# Designing a minibinder against an actinomycete N-acetyltransferase

How does a small protein hold on to a surface where greasy side chains lie among exposed backbone groups and positive charges? Covering the nonpolar parts releases water, but burying a polar group without giving it a partner costs energy. That is the problem posed by this site on an N-acetyltransferase from Actinomycetes.

The target sequence: MADRKGGGQAGGVGAKIATYLEMTSPDQLRPADPVAGLALEPVAATNPLVRRLHDRIAMPHGWSSLAWSPRRWAEWLATAGWHWVVRVDGQDAGLVSMEERGEGEVAIAVFGLVPEFVGRGYGGYALTLAVRKAWNLPITPPARRIWLHTSTADHPHALPNYRRRGFRPYRTEIEPA

The starting minibinder, 66 residues long: QDPYADMSPAELRRLWRRRFLAFARRNGLSPDQPNVRAIIDALFDPAKPFDREVFPEEQFSDANLQ

Here is the predicted structure of the unmutated complex.
């Protein structure tokens, strides 16, 4: 069995373990060193780049949002009001999307880099900038808690990156296959 | 009533780590996989206080290890 891939073979996709993490004060942020040429640029939810970048980020990890109908996607965009493109030297390198959940709760619903930018040392600073955006959203009441989740299907550096920037785990969940 | 009332944080960490690893194995999630190792390093670090509420007992109890 020389060609072993995920899917239906031994060692294929089973249950995932989701880790939920939170930050409850701006002072908990541990910034990464700046990366020259890396910035977050606002983008309108209606810009097709949002879905395009989402799909490129999500595909290697099998995110359930890849299977959303166009109606389900449009419903999400109507409630997720804040999107940025991660730009590296002018190139579209990733996406950050956030949802206001009421009562000062902010979810980072999407955070990721497209495959050609993964593993090059950009994730720490991109996350630092995203957390700063979240704390400064023009929402009422002001942000008091930022939360997100990651699973065993995501890049193995995701959880360490969140921890290194000051996110603290508060719950795990089993996600059936 | 709390069946773990007499256990130290270190004893709880060892018990929940064992339960996590048994669960992971049964679901095809080996400790050799980088994502599983990342959870072990982040959530079962002996240098940090253990918080068993991060791991819901209904999902990680001995009765649910298949």
């Amino acid at each position: 069995m020389a060609d072993r891939k995920g899917g239906g073979q031994a060692g294929g996709v089973g249950a995932k373990i989701a880790t939920y993490l939170e930050m409850t004060s701006p002072d908990q942020l541990r910034p990464a060193d700046p990366v020259a040429g890396l910035a977050l640029e606002p983008v309108a939810a209606t810009n097709p780049l949002v879905r395009r970048l989402h799909d490129r980020i999500a595909m290697p990890h099998g995110w359930s949002s890849l299977a959303w109908s166009p109606r389900r996607w449009a419903e999400w965009l109507a409630t997720a009001g804040w999107h940025w493109v991660v730009r590296v030297d002018g190139q579209d390198a990733g996406l950050v999307s956030m949802e206001e959940r009421g009562e000062g709760e902010v979810a980072i619903a999407v955070f990721g880099l497209v495959p050609e930018f993964v593993g090059r040392g950009y994730g720490g600073y991109a996350l630092t900038l995203a957390v700063r955006k979240a704390w400064n959203l023009p929402i009422t009441p002001p942000a008091r808690r930022i939360w997100l989740h990651t699973s065993t299907a995501d890049h193995p550096h995701a959880l360490p990156n969140y921890r290194r920037r000051g996110f603290r785990p508060y719950r795990t969940e089993i996600e059936p296959a | 009533q709390d069946p773990y009332a007499d256990m130290s944080p270190a004893e709880l960490r060892r018990l929940w780590r064992r339960r996590f690893l048994a669960f992971a194995r049964r679901n095809g999630l080996s400790p050799d996989q980088p994502n599983v190792r990342a959870i072990i390093d982040a959530l079962f670090d002996p240098a940090k206080p253990f918080d068993r509420e991060v791991f819901p007992e209904e999902q990680f109890s001995d009765a649910n290890l298949q």

Every complex described here is a computer model, and every binding outcome is predicted from such models rather than measured.

At the start, the binder's first helix and the loop after it lie against target residues A15, I17 and I174. Its second helix runs past target T152, P156, L159, P160 and R163. A later binder loop follows the target strand from P169 to I174. Each candidate makes one change to the best design so far and is compared with it.

## The second helix

What happens with A42K, which puts a long, positive side chain on the binder's second helix?

Prediction: Computed binding goes down. The alanine rests against target L159 and R163, and its backbone forms a hydrogen bond with R163. The lysine candidate cannot be placed reliably, so its contacts are unknown. A positive charge probably sits poorly between a leucine and an arginine.

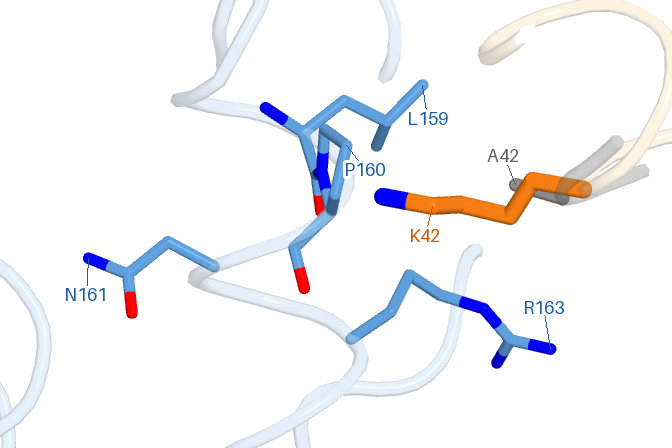
A42K overlaid on the earlier pose, with the old side chain gray, the new one orange, and target L159, P160, N161 and R163 blue. Dashes in these pictures mark polar contacts in a single prediction; the text counts only contacts that most of the models share.

How does P34V fare, near the start of the same helix?

Prediction: This candidate is expected to be a weaker binder. Binder P34 touches target P156, whereas the valine version yields no trustworthy pose. Both residues are nonpolar, so what matters may be proline's rigid ring, which suits the first turn of a helix.

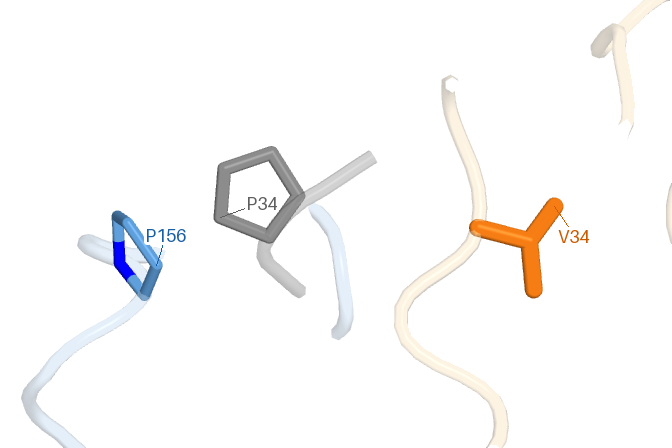
P34V overlaid on the earlier pose, beside target P156.

What follows from I39A, which trims a side chain midway along this helix?

Prediction: Computed binding falls. The isoleucine spans target I17 and L159, linking nonpolar residues from a strand and a helix. No dependable pose emerges with alanine, but a methyl group is presumably too short to cover that patch.

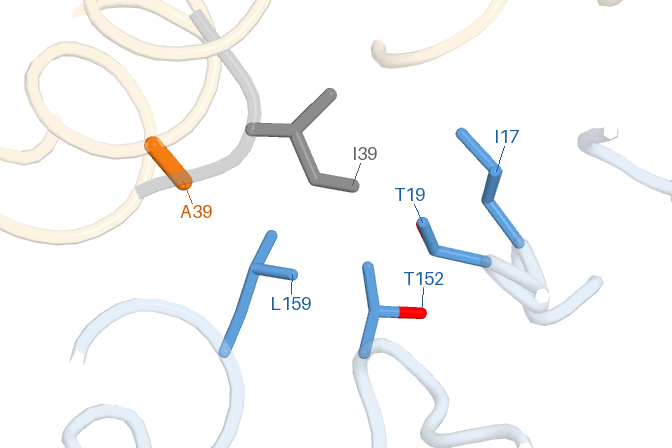
I39A overlaid on the earlier pose, with target I17, T19, T152 and L159.

Does it matter where a side chain branches, as in L43I farther along the helix?

Prediction: Computed binding stays about the same. Either isomer lies against target P169. Nearby, binder L29 picks up target A15 and binder A38 picks up target L159, without evident benefit. The position seems to accept both shapes, and leucine stays.

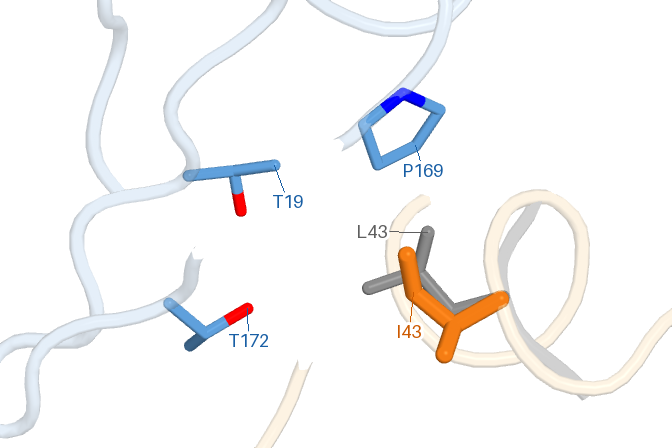
L43I with target T19, P169 and T172.

What about N35H, which replaces an amide with an imidazole ring early in the helix?

Prediction: The candidate is expected to bind about as well. Asparagine hydrogen-bonds to the backbone of target T152 and D154. Histidine bonds instead to the backbone of target S151 and lies along T150 to T152, while binder V54 loses a hydrogen bond to target T172. One way of pairing with this backbone apparently substitutes for another, and the change is not kept.

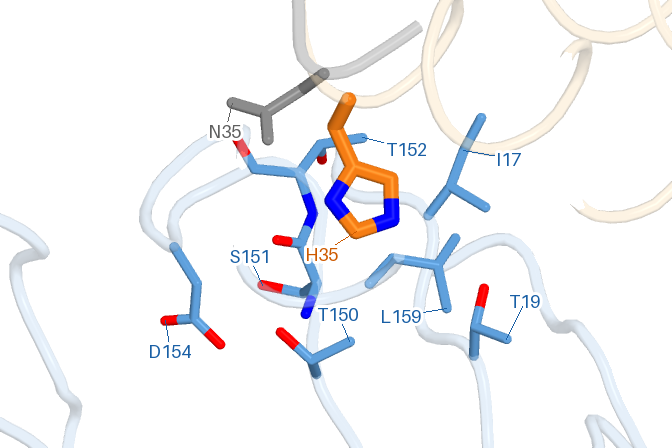
N35H among target residues including T150, S151, T152 and D154.

## Around the target's strands

What does E58F do, exchanging an acid for an aromatic ring in the binder's later loop?

Prediction: Computed binding holds steady. Both side chains only graze target R171, and binder F60 loses its contact with target I174. A large nonpolar group probably offers little where it has almost nothing to cover.

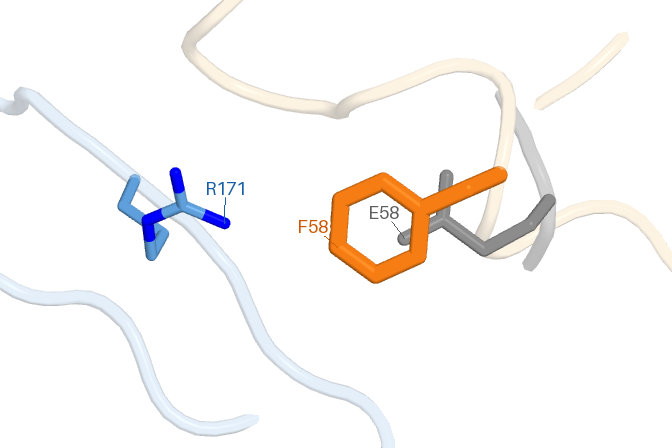
E58F near target R171.

And F20W, which enlarges a ring on the first helix?

Prediction: There is no clear shift in computed binding. Tryptophan keeps the phenylalanine's contact with target I17 and also reaches I174. Some packing is added elsewhere, but hydrogen bonds from binder N35 to target D154 and from binder A42 to target R163 disappear. Gains and losses may cancel, and the starting design remains the best so far.

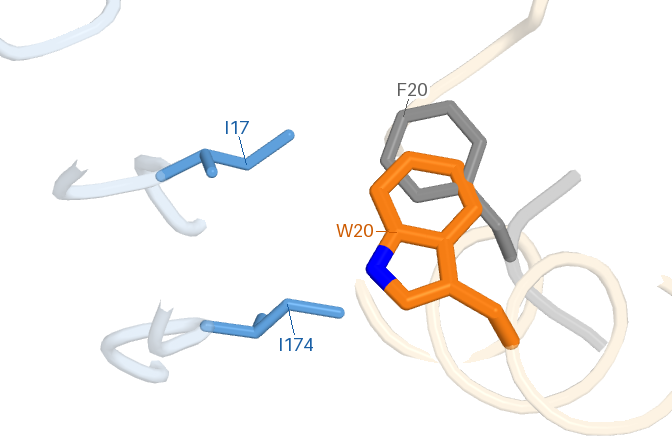
F20W with target I17 and I174.

What happens with F23A, which removes a ring one turn farther along?

Prediction: Computed binding goes up sharply, and this becomes the best design so far. Phenylalanine lies against target I17 and I174, while alanine scarcely reaches I174. Its neighbors gain, however: binder N27 now meets target I174, and binder L29 meets target A15 and K16, although binder V54 loses a hydrogen bond to target T172. A plausible reading is that the ring holds this end of the helix away from the surface. A residue can touch the target and still be in the way.

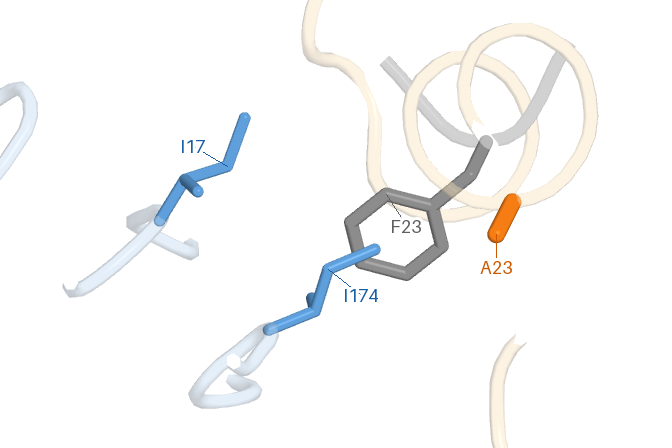
F23A with target I17 and I174.

## The helices and the loop beyond them

With F23A carried forward, what comes of K48E, a charge reversal in the loop after the second helix?

Prediction: This candidate is expected to be a stronger binder. Lysine sits close to target R30 and R163, positive beside positive. Glutamate forms salt bridges with both and also rests against R163. Turning repulsion into attraction likely outweighs the lost contact between binder N27 and target A15. The best design so far is now F23A+K48E.

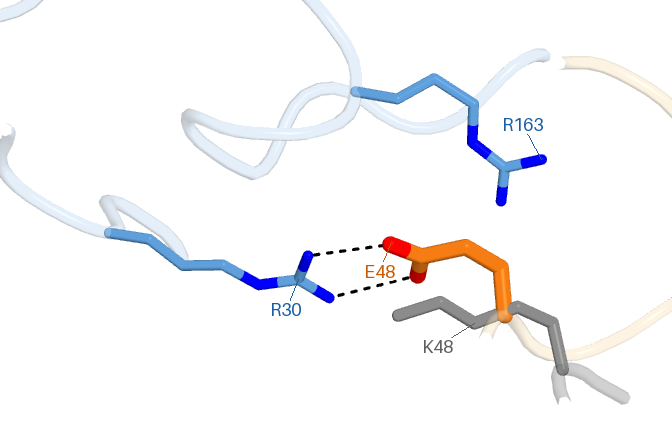
K48E with target R30 and R163.

How does the first helix respond to the added bulk of A24L?

Prediction: Computed binding goes down. Alanine only brushes target I174, whereas leucine makes contact with both I17 and I174. Those contacts do not explain the loss. Bulk here may disturb how the helix seats, as suggested for binder F23.

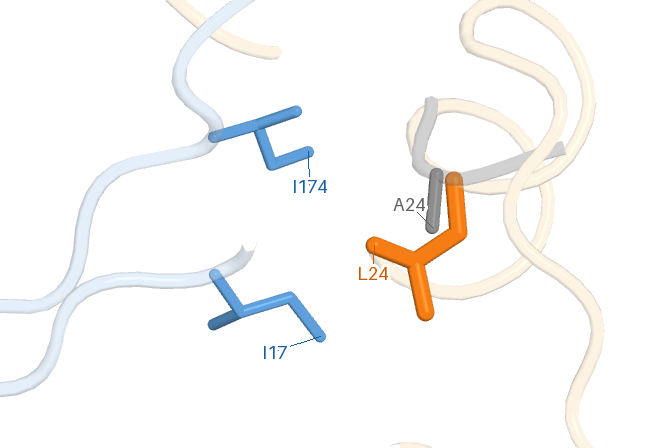
A24L with target I17 and I174.

Back on the second helix, what is the effect of L43A?

Prediction: A weaker binder is expected. In the best design so far, leucine covers target L159, P169 and T172. Alanine gives these up and merely skims target R163, and binder E48 stops packing against that arginine. Since isoleucine is tolerated here, nonpolar volume seems to matter more than exact branching.

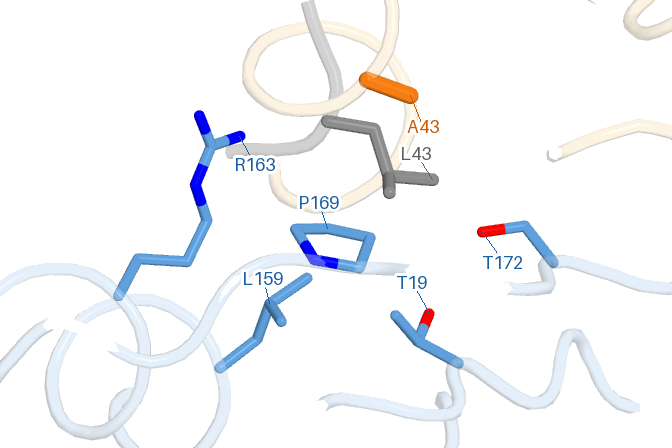
L43A with target T19, L159, R163, P169 and T172.

What does Q59V bring, placing a short nonpolar side chain in the later loop?

Prediction: Computed binding is essentially unchanged. Glutamine hydrogen-bonds to the backbone of target T172 and I174, and valine replaces this with nonpolar contact on I174. Binder E58 gains a salt bridge to target R171, while binder L43 loses touch with target T172. The trade appears even, and glutamine stays.

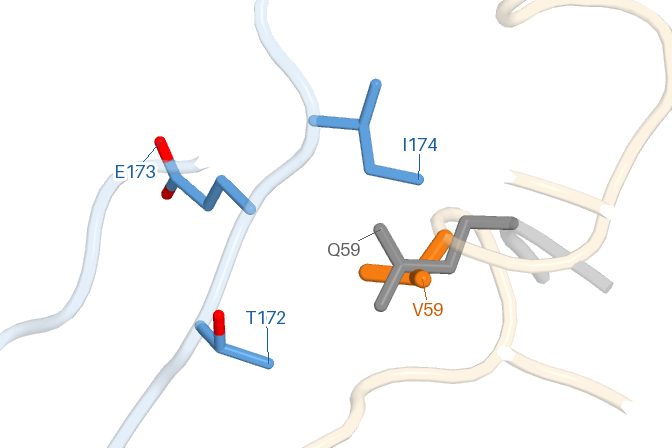
Q59V with target T172, E173 and I174.

What about A42V, which puts a small branched side chain on the second helix?

Prediction: Computed binding goes up. Valine keeps alanine's contacts with target L159 and P160, and leans on R163 where alanine has a backbone hydrogen bond. Other contacts shift in both directions: binder P34 gains target P156, for example, and binder I39 loses target T152. Taken with the lysine result, this suggests room for modest nonpolar growth but not for a long, positive chain. The best design so far becomes F23A+A42V+K48E.

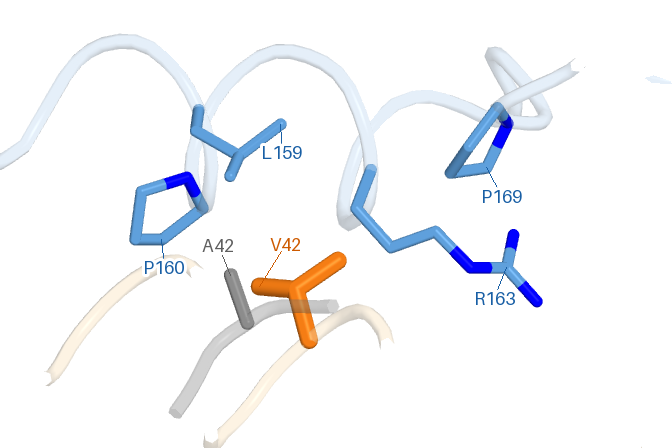
A42V with target L159, P160, R163 and P169.

## The loop along the strand edge

What happens when V54A shortens a side chain in the binder's later loop?

Prediction: The candidate is expected to bind more weakly. Valine lies across target Y170, R171 and T172, and alanine retains only the packing on Y170. The main-chain hydrogen bond with T172 survives, but binder F60 loses its contact with that residue. Backbone pairing thus seems to need side-chain support, and a new salt bridge from binder E48 to target R30 does not make up the difference.

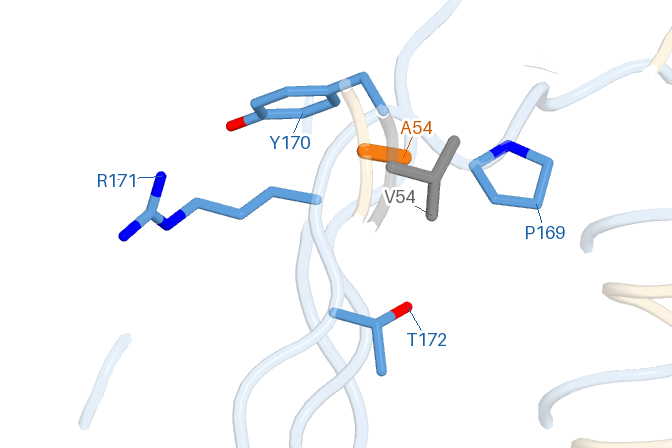
V54A with target P169, Y170, R171 and T172.

How does Q59R fare, adding a positive charge to this loop?

Prediction: Computed binding drops. In the best design so far, glutamine touches target I174 and hydrogen-bonds to its backbone. Arginine does neither and ends up near target R171. Valine manages without the hydrogen bond, so the likelier causes are charge repulsion and the loss of contact with I174.

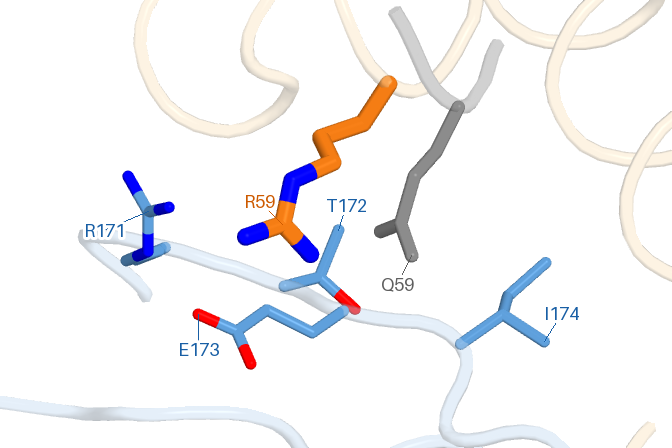
Q59R with target R171, T172, E173 and I174.

And Q59H, which puts a polar, mostly neutral ring at the same position?

Prediction: This is expected to be a comparable binder. Histidine preserves the hydrogen bond to the backbone of target I174 and rests on E173 and I174. Binder E58 gains a salt bridge to target R171, but binder N27 loses target I174, and binder L43 and V54 stop packing against target T172. With no clear gain, the change is not carried forward.

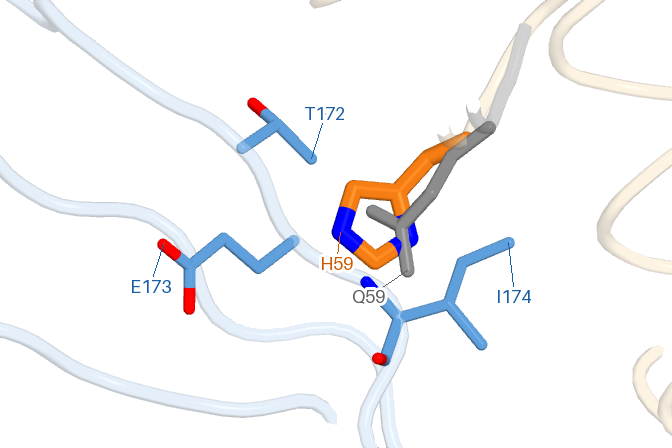
Q59H with target T172, E173 and I174.

What follows from F55N, which exchanges an aromatic ring in this loop for a small amide?

Prediction: Computed binding goes down steeply. Phenylalanine lies on target T172, while asparagine makes no lasting contact with the target. Its neighbor, binder V54, also comes away from target Y170 and R171, and gains elsewhere, such as binder F20 reaching T172, do not compensate. The ring may both cover the strand and hold the loop in shape.

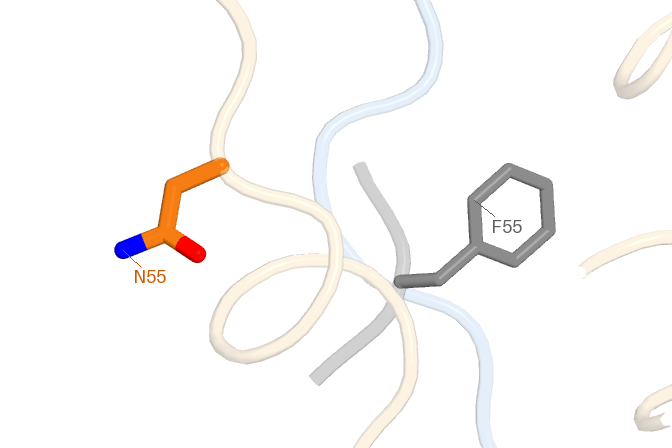
F55N with the old binder overlaid on the new pose, and no target residue close enough to draw.

## The interface as a whole

The best design overall is F23A+A42V+K48E. It is expected to be a much stronger binder than the starting design, and its interface is modeled with confidence.

Its sequence: QDPYADMSPAELRRLWRRRFLAAARRNGLSPDQPNVRAIIDVLFDPAEPFDREVFPEEQFSDANLQ

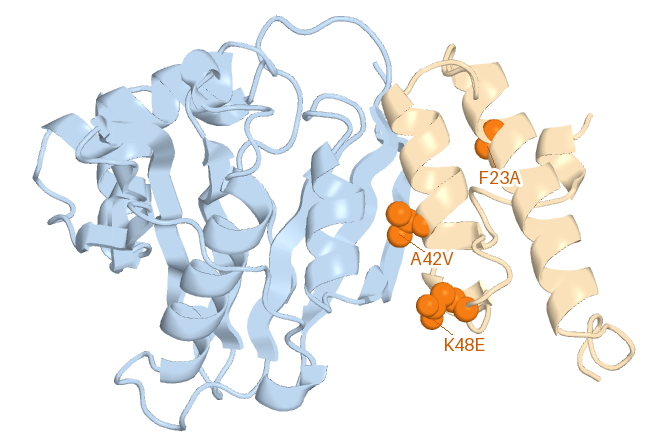
The final complex, with the target pale blue, the binder pale orange, and the side chains of F23A+A42V+K48E as orange spheres.

What, then, does this target want? Along the second helix, the predictions favor nonpolar side chains sized to fit: binder I39 across target I17 and L159, valine at binder position 42 against target L159, P160 and R163, and leucine or isoleucine at position 43 over target P169. Proline is preferred to valine at binder position 34, and either asparagine or histidine at position 35 can hydrogen-bond to the target's backbone.

In the later loop, the predictions favor glutamate at binder position 48, facing target R163, and they favor keeping binder V54 and especially F55 against the strand around target T172. Binder position 59 is more permissive, accepting glutamine, histidine or valine, all of which reach target I174. On the first helix, alanines at positions 23 and 24 are preferred, probably because they let binder N27 and L29 settle onto the target.

The predictions argue against positive charge at binder positions 42, 48 and 59, near the target's arginines, against bulk at positions 23 and 24, and against stripping nonpolar surface from positions 39, 43, 54 and 55.